The target is a Lipid/polyisoprenoid-binding YceI-like domain-containing protein from Gemmatimonadota.
Target sequence: MVQEYHVDLAADNVVRFVSDAPIEDFDGVTDRIDGYVLLGQSVLSETVGGSDTKFYFEVDLASIDTGIGLRNRHMRDNYLEVNEYPYATYGGVIESVVQTAPDGYRVTASGTFSIHGRERPMEIPCDITTRSEGYRTRCSFHVLLTDFDIKIPRVMFLKIADEIQLELDFSLAPAANTPGGRQ
Starting binder, a 67-residue minibinder: MSEVEKYLEKLEKRVKDENDKRIIKAFRKFLKEHPEKANKALYYYRPGSILNSPRYLAFIAERLLEQ
Every structure and every binding effect described here comes from a computer model's view of the interface, not from a laboratory measurement, so whether any of these designs really binds is unknown.

Q: The first step makes a single mutation in the binder, Y56→A. Position 56 sits in helix 4, the last helix, and the mutation swaps a large aromatic side chain for a very small one. The model has no trustworthy placement for the starting binder on the target, so what Y56 touches cannot be said. What happens to predicted binding?

A: The mutation is predicted to be deleterious, and the start remains the best design so far. A56 gives no reliable placement either. Losing the aromatic ring may matter, but without contacts to compare, the cause stays open.

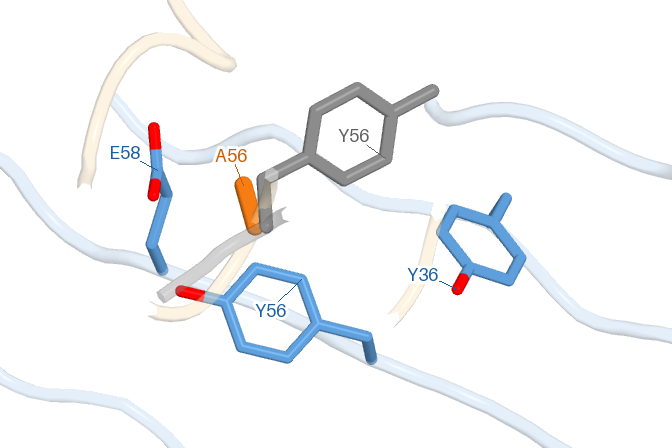
Close-up of Y56→A, with the old side chain in gray, the new one in orange and target residues Y36, Y56 and E58 in blue. These views use one predicted model apiece and draw its polar contacts as dashes; some don't hold up in repeat predictions, and the text doesn't count them.

Q: The next step returns to the starting binder and makes R63→E, also in helix 4. This reverses the side chain's charge from positive to negative. The contacts of R63 are unknown, again because the binder's placement is uncertain. Does the reversed charge help or hurt?

A: The variant ranks worse than the best design so far and is set aside. The model does not settle on a placement for E63, so there is no partner on the target to which the result can be pinned.

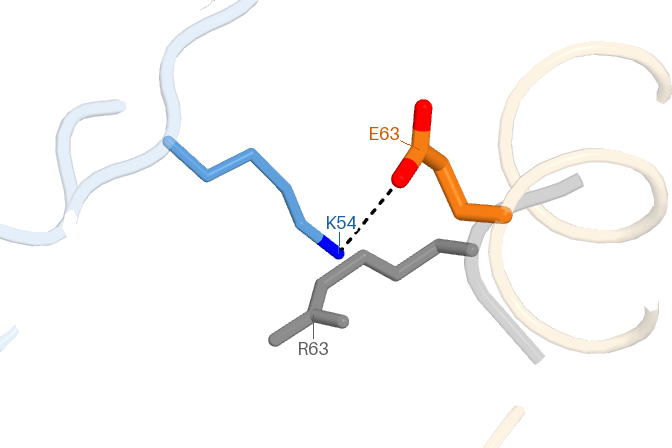
Close-up of R63→E, with the old binder laid onto the new pose and target residue K54 drawn.

Q: Three mutations now go into the starting binder together: L51→I and N52→E in the loop before helix 4, and E62→L within that helix. The first only reshapes a greasy side chain, the second adds a negative charge, and the third removes one. None of the old residues has a dependable contact to report. How does the trio fare?

A: Together they are predicted to impair binding, and the start is kept. The new residues have no dependable contacts either. Since the three changes arrive at once, none can be singled out as the culprit.

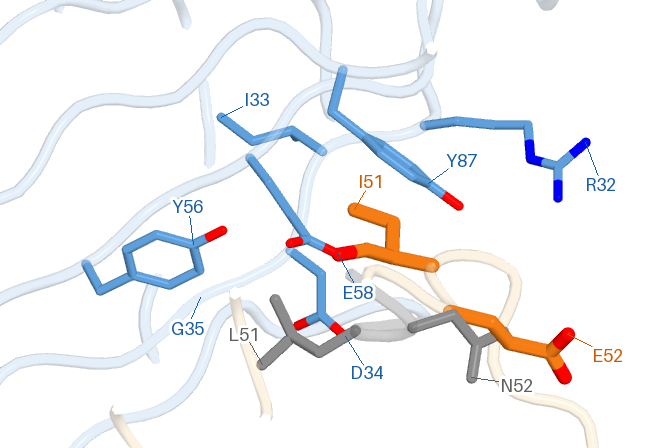
Close-up of L51→I and N52→E, with target residues R32, I33, D34, G35, Y56, E58 and Y87 drawn.

Q: The following step changes the binder's final residue, Q67→V, in the short tail after helix 4. A polar side chain that can hydrogen bond gives way to a greasy one that cannot. What Q67 touches in the starting binder is not known. Is the change predicted to matter?

A: It is predicted to be deleterious, so Q67 stays. Lost hydrogen-bonding ability is a possible reason, but with no reliable placement before or after, the structures cannot confirm it.

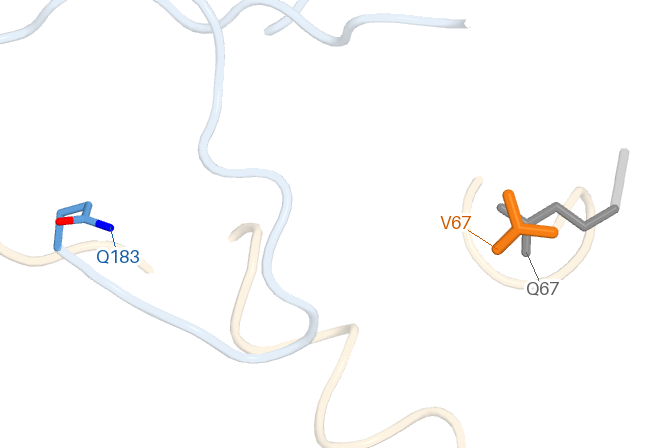
Close-up of Q67→V, with target residue Q183 drawn.

Q: Position 56 in helix 4 comes up again, this time as Y56→N in the starting binder. The mutation replaces a big aromatic side chain with a smaller, polar one. As before, the contacts of the binder's Y56 are unresolved. What does N do here?

A: This single mutation is predicted to boost binding greatly, and it becomes the best design so far. The model now places the binder with confidence: N56 hydrogen bonds to the target's Y36 and packs against the target's Y36 and Y56, two strand residues. A polar side chain plausibly suits tyrosines, which offer both a ring and a hydroxyl. Why the binder's own Y56 does less well is not explained, as it has no placement to compare.

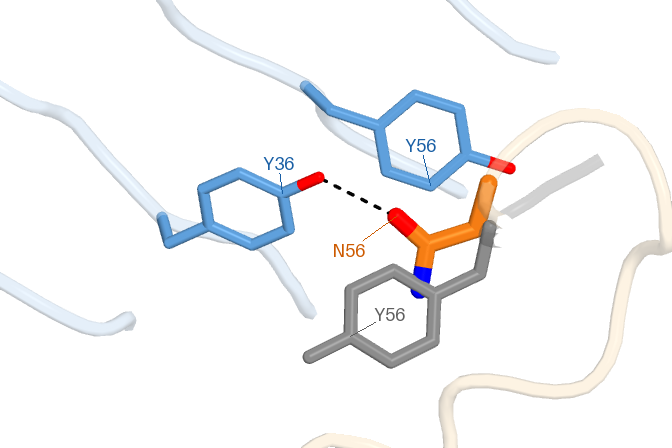
Close-up of Y56→N, with target residues Y36 and Y56 drawn.

Q: Three mutations are added to the N56 design: K25→E in helix 2, and R63→A and E66→L in helix 4. K25 has no steady contact with the target. R63 forms a salt bridge with the target's E4 and packs on its L38, while E66 only grazes K54. What is the combined effect?

A: The trio ranks better, and all three mutations are carried forward. A63 still packs on L38, though the salt bridge to E4 is gone, and L66 now rests against the target's D52. Elsewhere, the binder's E62 gains packing on K54 and Q67 gains a hydrogen bond to E4, while D17 loses its packing on Y85 and R55 its packing on T89. These gains and losses do not show which mutation helps, or why giving up a salt bridge is tolerated.

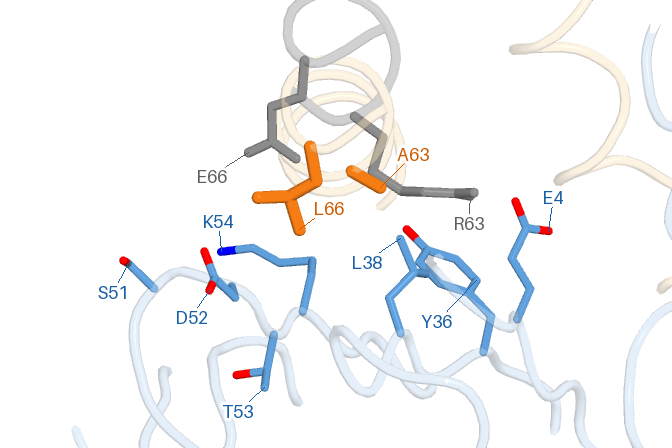
Close-up of E66→L and R63→A, with target residues E4, Y36, L38, S51, D52, T53 and K54 drawn.

Q: The next trio is Y43→L and Y44→V in helix 3, with Q67→E in the tail. In the best design so far, Y43 has only a marginal contact with the target's H6. Y44 does more, hydrogen bonding to E4 and packing on E4 and Y36, and Q67 also hydrogen bonds to E4. Can these replacements do the same work?

A: The variant ranks far worse and is dropped. The confident placement disappears, so the new residues have no contacts to read. One likely contributor is charge, since E67 would put a negative side chain where Q67 meets the negative E4, but the three effects cannot be separated.

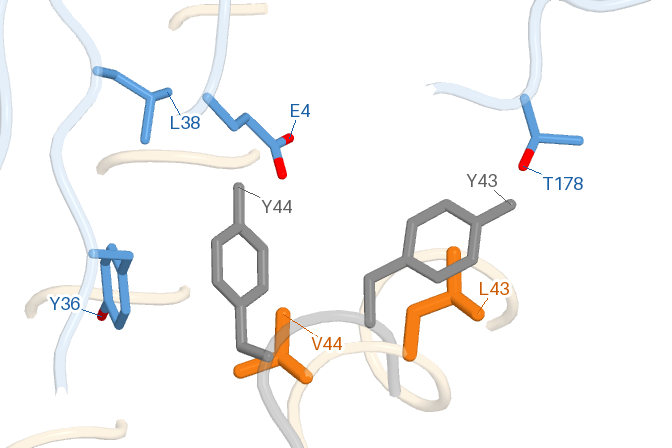
Close-up of Y43→L and Y44→V, with the variant laid onto the earlier design's pose and target residues E4, Y36, L38 and T178 drawn.

Q: Another trio starts from the same best design: Y44→W in helix 3, R46→Q in the loop that follows, and E62→H in helix 4. Y44 bonds to E4 and packs on E4 and Y36. R46 hydrogen bonds to the target's H6 and packs on it, and E62 packs on K54 and forms a salt bridge with it. What does the model make of the swap?

A: It is predicted to diminish binding severely, and the mutations are discarded. No dependable placement remains for W44, Q46 or H62. Replacing E62 removes the negative charge that pairs with the positive K54, which may contribute, though the other two changes could matter as much.

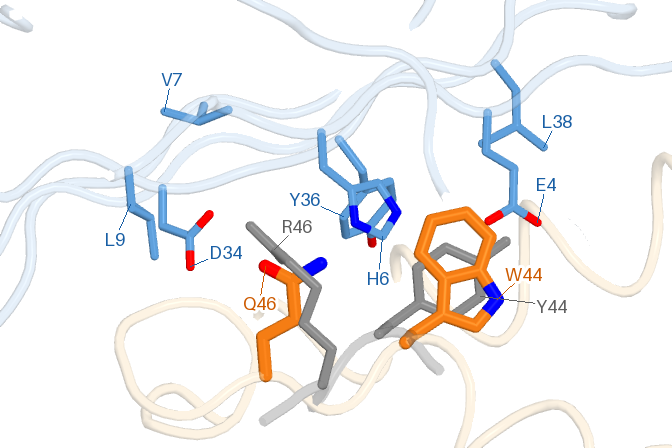
Close-up of Y44→W and R46→Q, with the variant laid onto the earlier design's pose and target residues E4, H6, V7, L9, D34, Y36 and L38 drawn.

Q: Helix 4 is revisited with one mutation, N56→F. N56 hydrogen bonds to the target's Y36 and packs on its Y56. F brings back an aromatic ring but cannot hydrogen bond through its side chain. Is that a good trade?

A: It is predicted to improve binding, and F56 becomes part of the best design so far. F56 packs on the target's Y36 and Y56, and its backbone hydrogen bonds to Y56. The binder's Y44 gains a backbone hydrogen bond to Y36, and R55 gains packing on Y56 and T89, while F59 loses its contact with G91 and A63 its packing on L38. The likely gain is a greasy aromatic surface set against two tyrosines, at the price of the side chain's hydrogen bond.

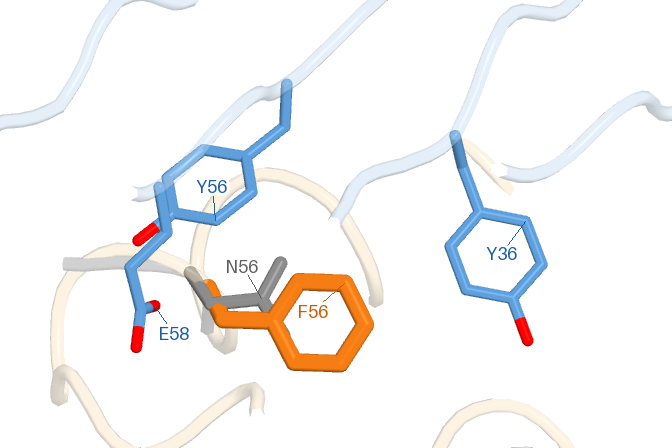
Close-up of N56→F, with target residues Y36, Y56 and E58 drawn.

Q: Three mutations are tried on the F56 design: K16→F in the loop after helix 1, R46→N in the loop after helix 3, and A63→G in helix 4. K16 packs on the target's E84. R46 now packs on H6, hydrogen bonds to the backbone of V7 and forms a salt bridge with D34. A63 only just reaches L38. What follows?

A: The variant ranks far worse, and the best design so far is unchanged. The model loses its confident placement, so the contacts of F16, N46 and G63 are unknown. N46 has no charge to pair with D34, which probably hurts, but this step does not isolate it.

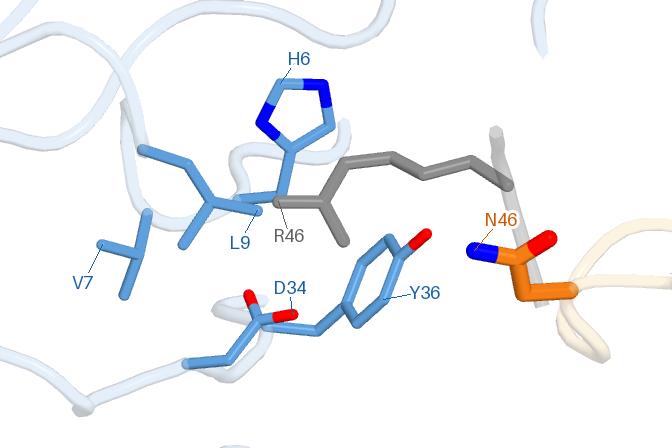
Close-up of R46→N, with the variant laid onto the earlier design's pose and target residues H6, V7, L9, D34 and Y36 drawn.

Q: The next step combines R14→Y in helix 1, L51→Y in the loop before helix 4, and F56→V in helix 4. R14 has a faint contact with the target's Y87. L51 is much busier, packing on D34, G35, Y36, Y56 and E58, and F56 packs on Y36 and Y56, with a backbone hydrogen bond to Y56. How does this set perform?

A: Binding is predicted to be strongly impaired, and none of the three is kept. The new side chains have no trustworthy contacts. V56 lacks the ring that F56 sets against the tyrosines, a plausible weakness, yet Y51 also alters a well-packed position, so the blame cannot be assigned.

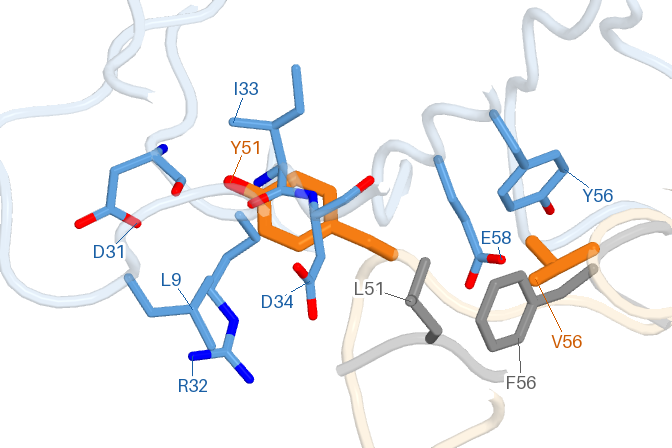
Close-up of L51→Y and F56→V, with the variant laid onto the earlier design's pose and target residues L9, D31, R32, I33, D34, Y56 and E58 drawn.

Q: Now R46 is changed alone, R46→E. In the best design so far this loop residue packs on H6, hydrogen bonds to the backbone of V7 and forms a salt bridge with D34. The mutation turns a positive charge into a negative one. What is the predicted effect?

A: It is predicted to be highly deleterious, and R46 stays. The confident placement is lost with this one change. The probable reason is charge: E46 would face the negative D34 with a like charge instead of an opposite one.

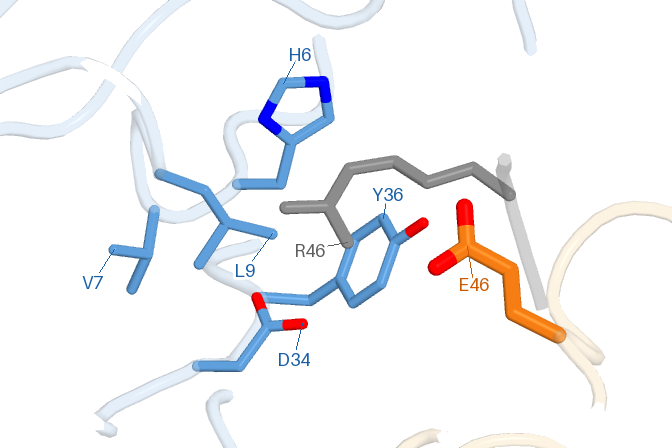
Close-up of R46→E, with the variant laid onto the earlier design's pose and target residues H6, V7, L9, D34 and Y36 drawn.

Q: Three greasy residues change together: L51→G in the loop, and F59→M and L66→I in helix 4. L51 packs on D34, G35, Y36, Y56 and E58. F59 packs on Y36, L38, K54, F55 and Y56, and L66 packs on D52. Does the interface tolerate this?

A: The variant ranks far worse and goes no further. There is no dependable placement from which to read new contacts. G51 has no side chain to fill the space L51 occupies, a likely loss, but the roles of M59 and I66 remain unresolved.

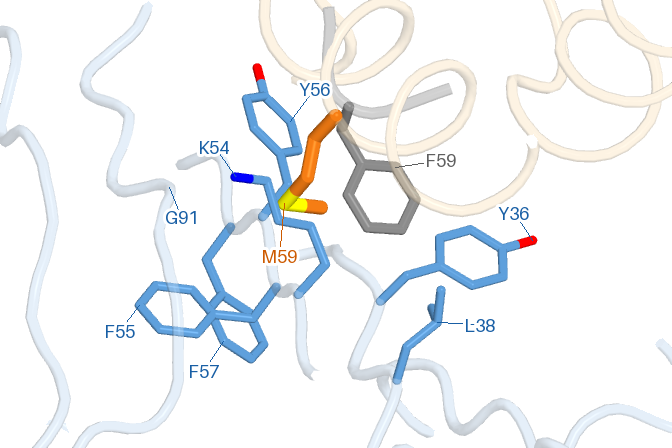
Close-up of F59→M, with the variant laid onto the earlier design's pose and target residues Y36, L38, K54, F55, Y56, F57 and G91 drawn.

Q: The next mutation is again a single one, S53→V, in the loop just before helix 4. S53 packs on the target's E58 and Y87, and its backbone hydrogen bonds to E58. The mutation trades a small polar side chain for a bulkier, greasy one. Does that matter?

A: Very much: the change is predicted to diminish binding heavily, and S53 is retained. V53 leaves the model without a confident placement. A greasy side chain is probably a poor neighbor for the charged E58, and its extra bulk may also disturb the fit.

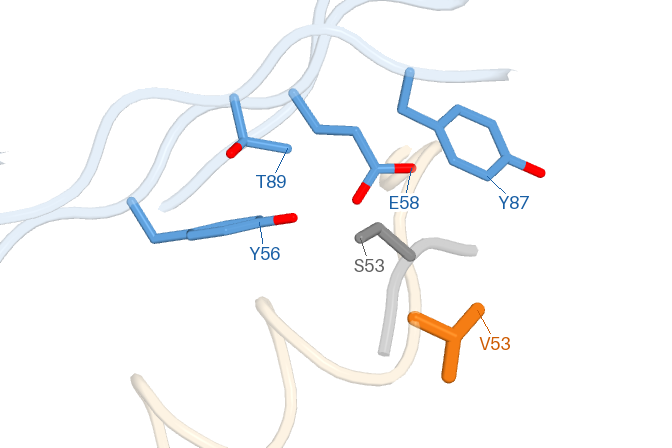
Close-up of S53→V, with the variant laid onto the earlier design's pose and target residues Y56, E58, Y87 and T89 drawn.

Q: This step joins D17→E in the loop after helix 1, Y44→Q in helix 3 and R46→Q in the loop after it. D17 scarcely meets the target's Y85. Y44 hydrogen bonds to E4, packs on E4 and Y36, and adds a backbone hydrogen bond to Y36. R46 keeps its contacts with H6, V7 and D34. What is the result?

A: The trio is predicted to be strongly deleterious, and it is rejected. Once more, no reliable contacts can be given for the new residues. Q46 cannot form a salt bridge with D34, which likely contributes, although the changes at 17 and 44 are not tested separately.

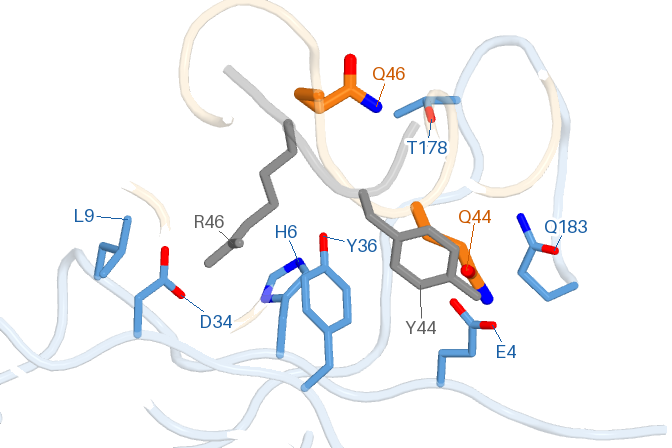
Close-up of Y44→Q and R46→Q, with the variant laid onto the earlier design's pose and target residues E4, H6, L9, D34, Y36, T178 and Q183 drawn.

The best design overall is the one reached with N56→F. It differs from the start by K25→E, Y56→F, R63→A and E66→L, and it ranks far better.
Final binder: MSEVEKYLEKLEKRVKDENDKRIIEAFRKFLKEHPEKANKALYYYRPGSILNSPRFLAFIAEALLLQ

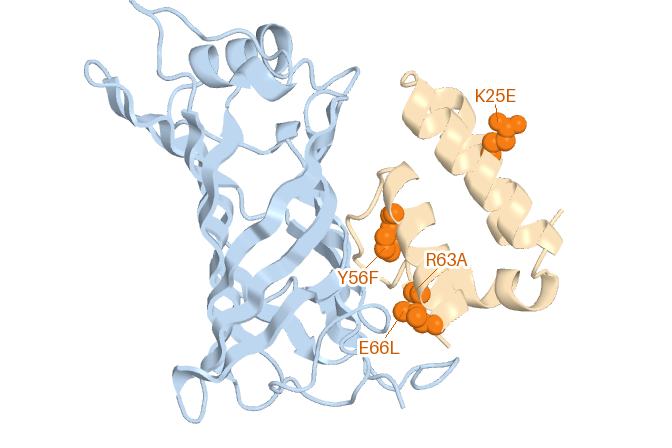
The whole final complex, with the target in pale blue, the binder in pale orange and the side chains that differ from the start as orange spheres.

What does this target want from a binder? The predictions favor a positive side chain at position 46, where R46 meets D34, H6 and the backbone of V7. E alone is predicted to be very harmful there, and N and Q appear only in failed combinations. They also favor a small polar residue at 53, beside E58 and Y87, where V alone fares badly.

At position 56, facing the target's Y36 and Y56, N is far better than Y, and F is better still. A ranks worse than Y in the starting binder, and V fails only in company. Aromatic character is therefore not the whole story, because the contacts do not explain why F succeeds where Y lags.

Around these positions, L51 and F59 supply broad greasy packing, Y44 reaches E4 and Y36, and E62 pairs with K54. Keeping these side chains is the cautious choice, though their replacements are tested only in groups. R55, which forms a salt bridge with E119, and I50, which packs on R32, I33 and D34, are never varied, so their importance is inferred from contacts alone. L66 and A63 arrive together with E25, so their separate value is unknown.

What the predictions advise against is placing negative charge near D34, putting a greasy branched side chain at 53, and changing several well-packed interface residues at once.